Scientist: The target is DarP, a ribosomal maturation protein. Its site is mostly helical, mixing charged and hydrophobic side chains.

Target sequence: MKQKPEDWLNDVPDNQEDDEDDEIIWVSKSEIKRDAEALKDLGAELVDLGKNALEKIPLDDDLRAAVELAQRITREGRRRQLQLIGKLLRARDPEPIQIALDKLNNRHNQQVALFHKLEQLRDRLITEGDDVIPEILALYSHADRQQLRSLVRNAQKEKAANKPPKAARQIFQYLRELAETTN

Starting minibinder: DEDDEQFRRKAEELARLVSALVDMGMAELEEAGEETEEAYEALLAAIREALENFYNEELVDEAFERFEAAQ

Predicted complex (target, then binder):
């Protein structure tokens, strides 16, 4: 049975019970290696996080301070700090940290993948025209066929006339709105 | 050295995301007839702030430098 796009797009507008199913699927595969290199790599991922994302990771005060220091120092000193973070992780159970990181990354990566898929659909609509519309309707059954055809014609005219790509941007926005309302 | 290569790769990927978010924001501005220089700069600032929630500031800075260089 084909999975509908709404299962992976549902995280954007409303948080339905589908979040629990998504967590179960990827959490069951998130077991972490205990070797020193894997823990150093986990530390590096933590250092790459922004402020709000790091707040969602269950770090105790000492480990959190070590990660935040690594974010502030130069890259020359960061390698040594990453080794320390790896040792601190080894003294703890890293699984709750990895689970939280995987959950955070999975939702973010799904959003990024959605944006890239919508960009590719927009480009195909402009290049291939009406041949792509049945594929769009299969993904988003509530799409307005005539509105989509009108936007595609306008985008093709803009491209041919070397005008600003306003209609192309409207196609992307329409596709995003369809993805957000497919629940 | 290897860290610099990984940093550059991540920054390039993030710059593509910046471009997509700019296109989305510009579509809204163009529909409203509000595509001024001030509105564009405000859009970039809002995107930067949103990305800094998820990405380290150093990486976001590099991604914006790459995005702007490609304009």
């Amino acid at each position: 049975m084909k999975q509908k796009p709404e299962d992976w797009l549902n995280d954007v507008p409303d948080n339905q019970e589908d979040d629990e199913d998504d967590e179960i699927i990827w959490v069951s595969k998130s077991e972490i290696k205990r070797d020193a290199e894997a823990l150093k790599d986990l530390g590096a991922e933590l250092v790459d996080l922004g402020k709000n994302a790091l707040e969602k990771i269950p770090l105790d005060d000492d480990l959190r301070a070590a990660v935040e220091l690594a974010q502030r120092i130069t890259r020359e000193g960061r390698r040594r700090q990453l080794q320390l973070i790896g040792k601190l992780l080894r003294a703890r159970d890293p699984e709750p940290i990895q689970i939280a990181l995987d959950k955070l990354n999975n939702r973010h990566n799904q959003q990024v993948a959605l944006f890239h898929k919508l960009e590719q659909l927009r480009d195909r609509l402009i290049t291939e025209g009406d041949d792509v519309i049945p594929e769009i309707l299969a993904l988003y059954s509530h799409a307005d066929r005539q509105q989509l055809r009108s936007l595609v014609r306008n985008a093709q005219k803009e491209k041919a006339a070397n005008k600003p790509p306003k209609a192309a941007r409207q196609i992307f926005q329409y596709l995003r709105e369809l993805a957000e309302t497919t629940n | 050295d290897e860290d610099d290569e990984q940093f550059r790769r991540k920054a390039e990927e993030l710059a593509r995301l910046v471009s997509a978010l700019v296109d989305m924001g510009m579509a809204e501005l163009e529909e409203a007839g509000e595509e001024t220089e001030e509105a564009y700069e405000a859009l970039l600032a809002a995107i930067r702030e949103a990305l800094e929630n998820f990405y380290n500031e150093e990486l976001v800075d590099e991604a914006f430098e790459r995005f702007e260089a490609a304009q």

Colleague: The structures and outcomes we discuss are computed predictions, plausible but unverified by measurement. Each step makes substitutions in the working design, the best binder so far.

Scientist: Binder Leu21, in helix 1, rests on target Phe115, and loop residue Glu35 pairs with target Lys166. How do Leu21Glu and Glu35Gln together affect recognition?

Colleague: Predicted recognition suffers greatly, and no reliable pose emerges. A charge beside the aromatic ring is probably costly, though the two effects cannot be separated.

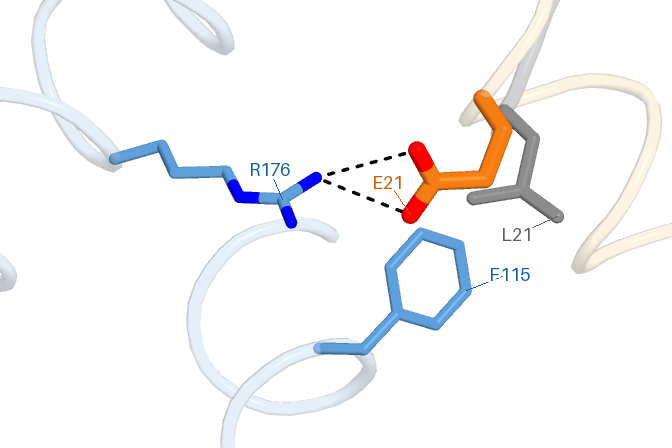
Leu21Glu near target Phe115 and Arg176, with the old side chain gray, the new one orange and target residues blue. The close-ups each come from a single predicted structure, whose polar contacts are dashed; the text follows the consensus of the predictions, so the two can differ.

Scientist: The binder's loop residue Tyr55 lies against target His108 and hydrogen-bonds to it. Rate Tyr55Ile: helps, hurts, or neutral?

Colleague: It hurts badly in the prediction, leaving the binder's placement uncertain. Isoleucine lacks both ring and hydroxyl, which may explain why.

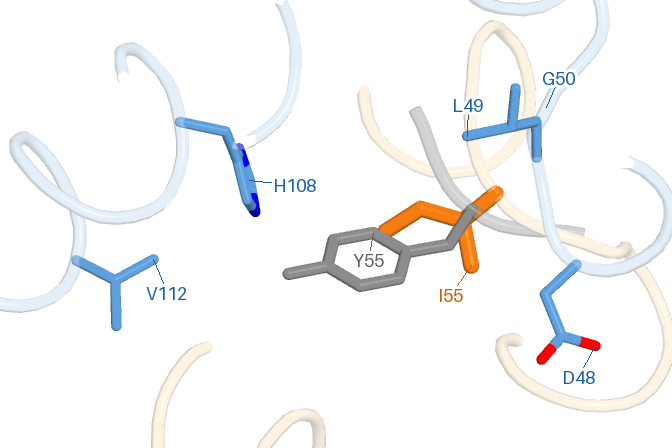
Tyr55Ile overlaid on the earlier pose, near target His108 and Val112.

Scientist: Binder Glu58, in helix 3, forms salt bridges with target Arg75 and Arg78. How does Glu58Gln fare alongside Glu35Ser, which replaces the partner of target Lys166?

Colleague: About equally in the model, so neither is kept. Ser35 has no lasting contact, while Gln58 hydrogen-bonds to target Arg78 and the backbone of Gln71 and Ile73, perhaps offsetting the lost bridges.

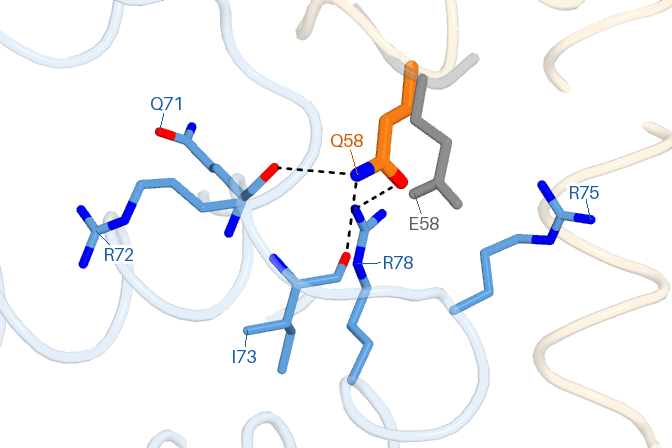
Glu58Gln with target Gln71, Ile73, Arg75 and Arg78.

Scientist: Consider Leu21Val with Tyr55Asn, changing the contacts with target Phe115 and His108. Do they raise, lower, or preserve binding?

Colleague: They lower predicted binding sharply, with no dependable pose. Both side chains shrink and may no longer reach their partners.

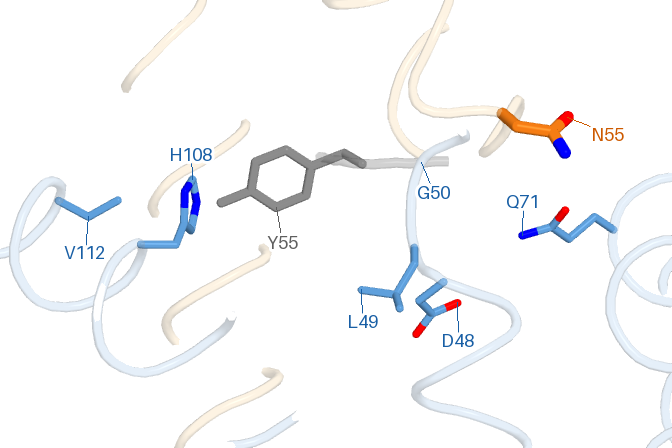
Tyr55Asn superimposed on the earlier pose, near target Gly50 and His108.

Scientist: If Tyr55Arg and Glu58Lys replaced the partners of target His108, Arg75 and Arg78, would the binder be stronger or weaker?

Colleague: Much weaker, the model suggests, and it finds no convincing placement. Lysine probably repels the arginines, though losing the tyrosine could suffice.

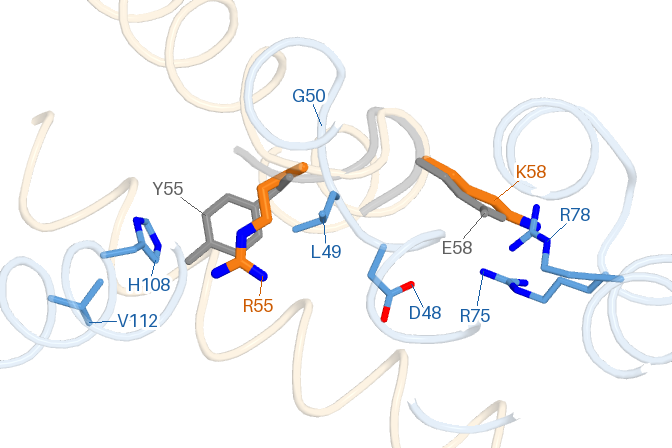
Tyr55Arg and Glu58Lys laid onto the earlier pose, with target Arg75, Arg78 and His108.

Scientist: Met26, in binder helix 1, leans on target Arg169. Does binding get worse or better with Met26Leu?

Colleague: Most likely neither, by prediction, so methionine stays. Leucine seems to supply similar packing against Arg169. Binder Asp3 gains a bridge to target Arg79, while binder Ala27 loses target Gln173.

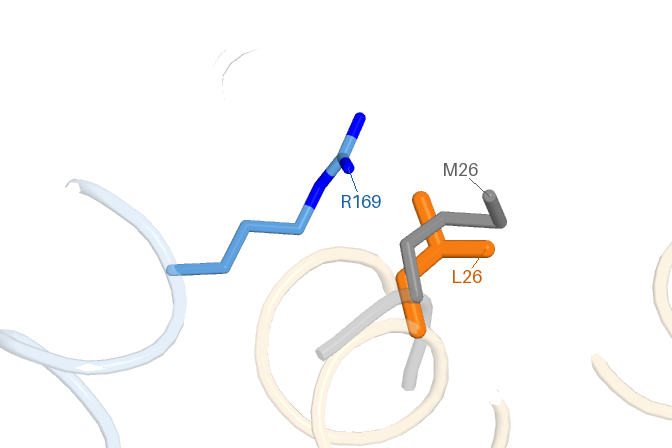
Met26Leu beside target Arg169.

Scientist: Next door, Ala27 sits against target Arg169 and Gln173. What does Ala27Glu do to recognition?

Colleague: Modelled recognition suffers severely, with no trustworthy pose. Despite the nearby positive charge, there may be too little room for glutamate.

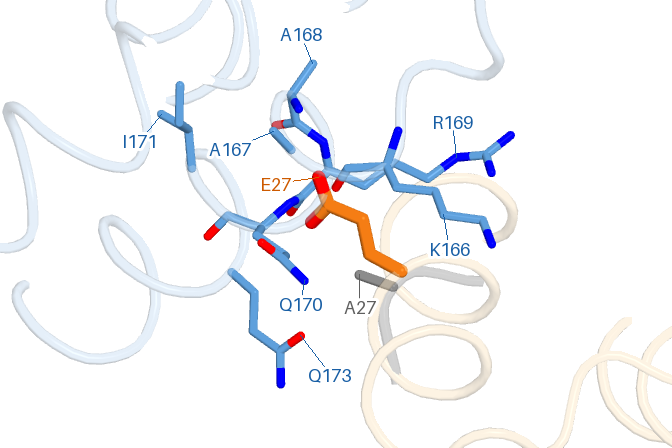
Ala27Glu overlaid on the earlier pose, near target Lys166, Arg169 and Gln173.

Scientist: Asp4, early in binder helix 1, forms a salt bridge with target Arg75. How would you rate Asp4Phe?

Colleague: It is predicted to hurt greatly, and the pose becomes uncertain. Losing the charge pair is a plausible cause.

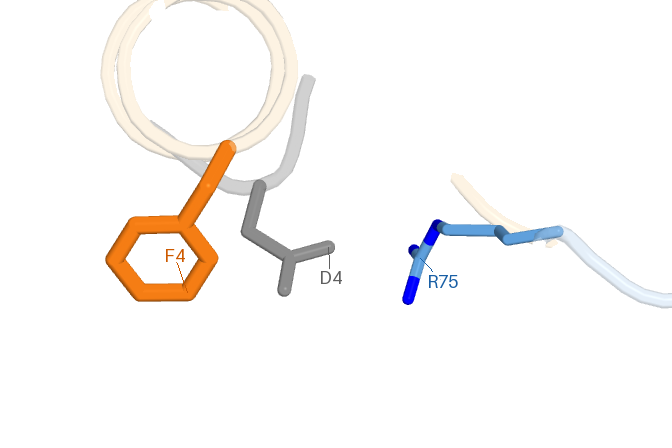
Asp4Phe placed on the earlier pose, beside target Arg75.

Scientist: Binder Phe7 also touches target Arg75. How does Asp4Pro with Phe7Leu fare against the working design?

Colleague: Far worse in the model, with no clear placement. Proline removes the charge and may disturb the helix, while leucine lacks the flat ring. Either could be responsible.

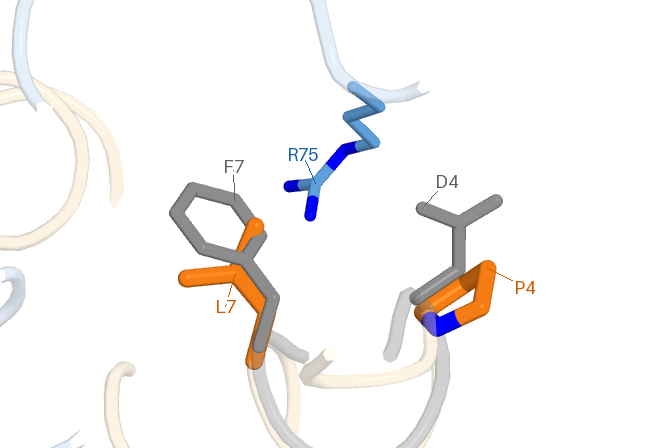
Asp4Pro and Phe7Leu with target Arg75.

Scientist: Consider Gln6Arg, at a helix 1 position with no lasting target contact. Does it raise, lower, or preserve binding?

Colleague: It raises predicted binding and joins the working design. Arg6 bridges to target Asp48, lies against Ala44 and hydrogen-bonds to its backbone, so length and positive charge probably both help. Binder Lys10 and Leu59 also gain packing against target Asp48, and binder Ala20 against target Phe115.

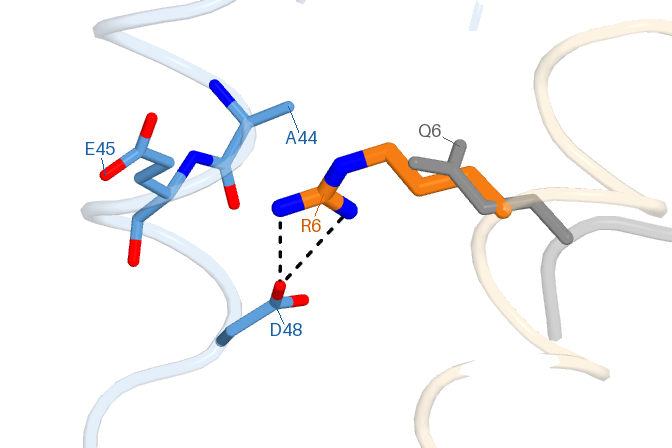
Gln6Arg with target Ala44, Glu45 and Asp48.

Scientist: Asp1, at the binder's tip, pairs with target Arg79. Would Asp1Trp make a stronger or weaker binder?

Colleague: Neither; predicted binding is comparable, and it is not kept. Trp1 finds no stable partner and binder Asp4 loses its bridge, while Arg6 gains contact with target Glu45, possibly compensating.

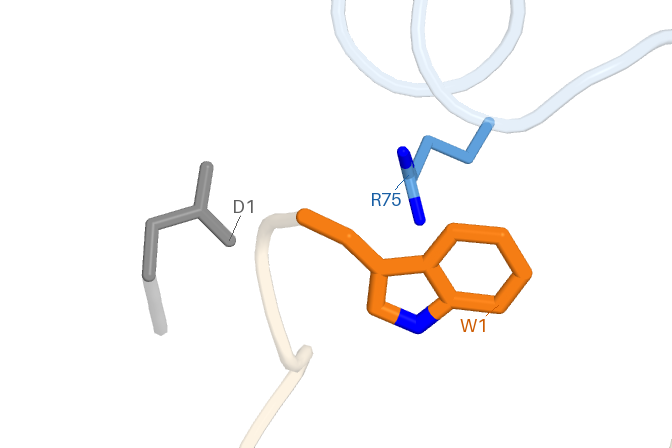
Asp1Trp near target Arg75, with the old binder laid onto the new pose.

Scientist: Phe54, in binder helix 2, nestles against target Leu104, Asn105 and His108, with a backbone hydrogen bond to Gly50. Is binding worse or better with Phe54Thr?

Colleague: Much worse, the model predicts. The backbone bond survives, but the ring's packing disappears, as does that of binder Lys10 on target Asp48. Threonine is probably too small and polar here.

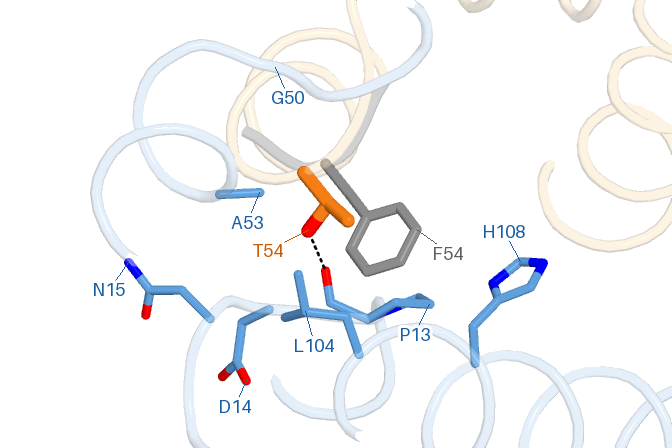
Phe54Thr with target Gly50, Leu104 and His108.

Scientist: Glu28, in binder helix 1, only grazes target Lys2, Gln3, Trp8 and Gln173. How does recognition respond to Glu28Met plus Tyr55Thr, at the contact with target His108?

Colleague: Predicted recognition suffers greatly, and the pose shifts. Met28 holds no contact, and Thr55 merely brushes target Asp48, Leu49 and Gly50. Losing the hold on His108 is the likelier cause.

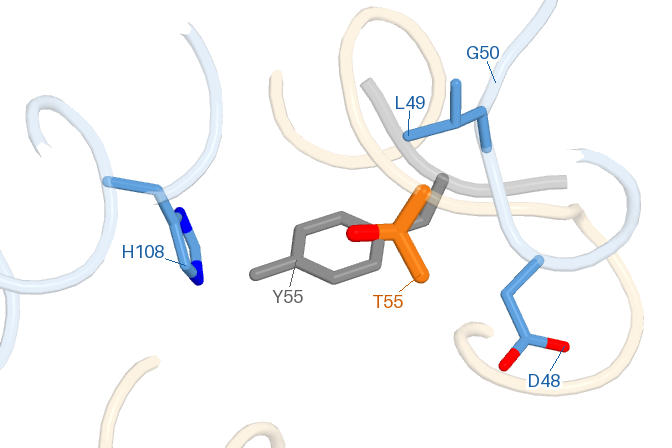
Tyr55Thr with target Asp48, Leu49, Gly50 and His108.

Scientist: In binder helix 1, Asp3 now pairs with target Lys40, and Leu17 touches target Val112 and Phe115. Do Asp3Glu and Leu17Asn together help, hurt, or neither?

Colleague: They hurt predicted binding. Glu3 loses that bridge, and binder Lys10 lets go of target Asp48. Asn17 keeps Val112 and hydrogen-bonds to target His116 but leaves Phe115, perhaps a poor exchange for hydrophobic packing.

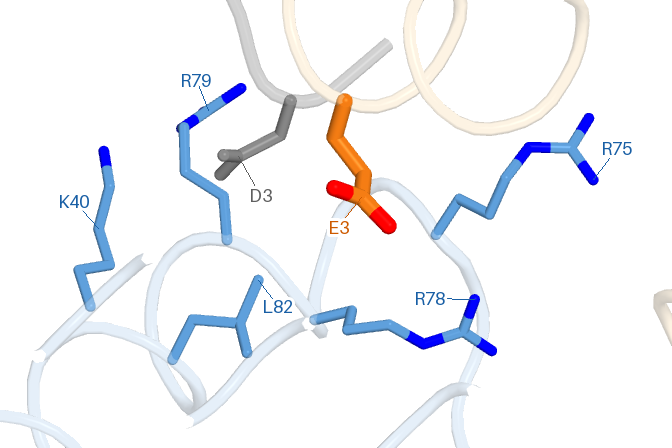
Asp3Glu with target Lys40, Arg75, Arg78 and Leu82.

Scientist: Returning to the partner of target His108, how does Tyr55Leu fare?

Colleague: Far worse, as computed. Leu55 only skims His108 and the target's Asp48 to Gly50 stretch, and binder Leu59 loses Asp48. Hydrophobicity alone apparently cannot replace tyrosine.

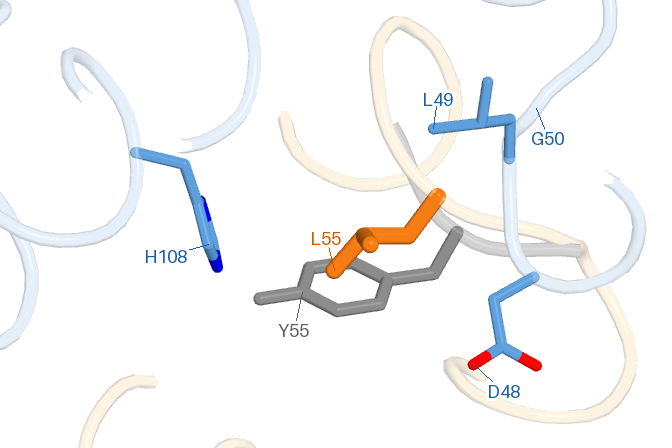
Tyr55Leu with target Asp48, Gly50 and His108.

Scientist: Consider Asp4Glu with Ala50Gln. Asp4 pairs with target Arg75, and Ala50, in helix 2, touches target Glu6. Does binding rise, fall, or hold?

Colleague: Predicted binding rises greatly, and both are carried forward. Glu4 keeps the bridge, Gln50 adds a hydrogen bond to the Glu6 backbone, and binder Leu17 gains target Leu9. Longer reach may help at either position, so neither gets sole credit.

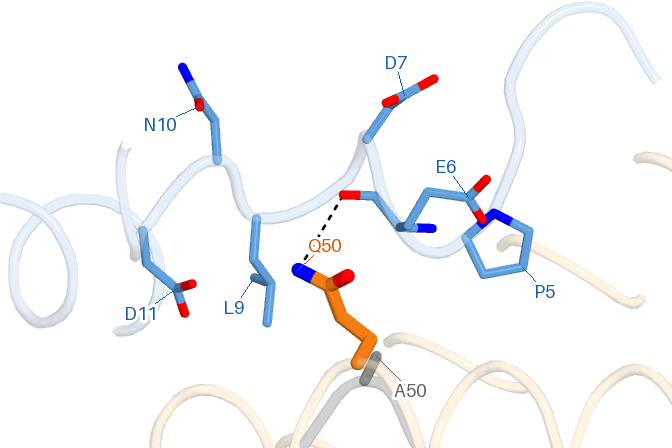
Ala50Gln with target Pro5, Glu6 and Leu9.

Scientist: Ala20, in binder helix 1, touches target Phe115. Would Ala20Ile give a stronger or weaker binder?

Colleague: Stronger, by prediction, and it is kept. Ile20 reaches target Phe115, Glu119 and Phe172, probably filling space that alanine leaves empty. Binder Leu17 gains contact with target Val112, while binder Leu21 leaves Phe115.

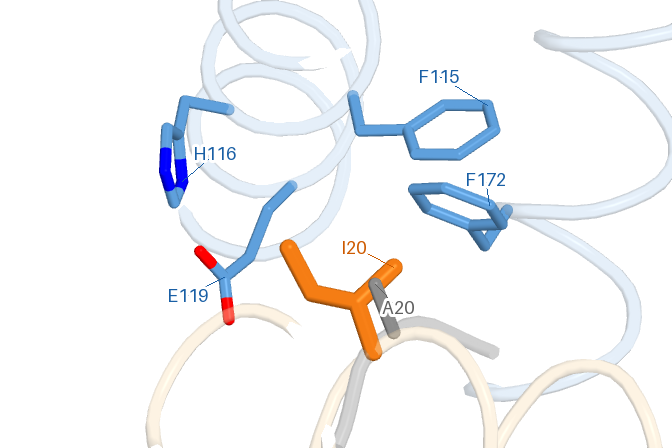
Ala20Ile with target Phe115, Glu119 and Phe172.

Scientist: Which design is best overall?

Colleague: The one carrying Asp4Glu, Gln6Arg, Ala20Ile and Ala50Gln. It is predicted to be far better than the start, with a confidently modelled interface.

Final sequence: DEDEERFRRKAEELARLVSILVDMGMAELEEAGEETEEAYEALLAAIREQLENFYNEELVDEAFERFEAAQ

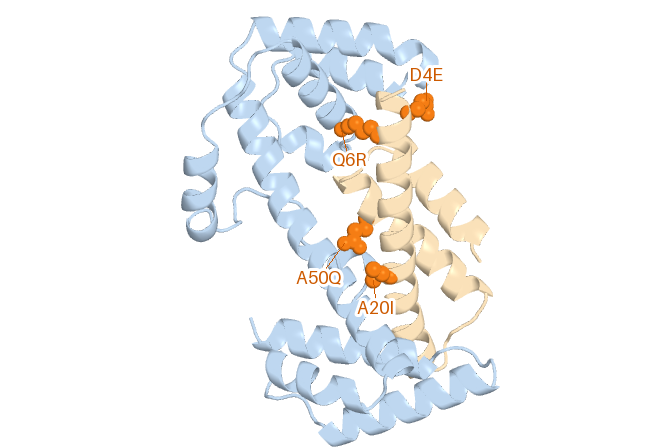
The final complex, with the target pale blue, the binder pale orange and side chains that differ from the start as orange spheres.

Scientist: What does this target want from a binder?

Colleague: The predictions favor aromatic Phe54 and Tyr55 around target His108, and hydrophobic side chains along helix 1: Leu17 against target Val112, and the bulky Ile20 against target Phe115 and Phe172. Position 26 accepts methionine or leucine, while 27 seems best kept small.

They also favor matching charges: Arg6 and Lys10 facing target Asp48, an acid at position 4 facing target Arg75, and the unvaried Asp23 and Glu30 facing target Arg169. Gln50 hydrogen-bonds to the target's backbone, though its benefit is seen only together with Glu4. Binder Glu35 and Glu58 tolerate a joint change to serine and glutamine.

The predictions argue against replacing Phe54 or Tyr55, putting glutamate at 27, or removing the acid at 4. Polar residues at 17 or 21 and lysine at 58 also look unfavorable, though that evidence comes only from paired substitutions.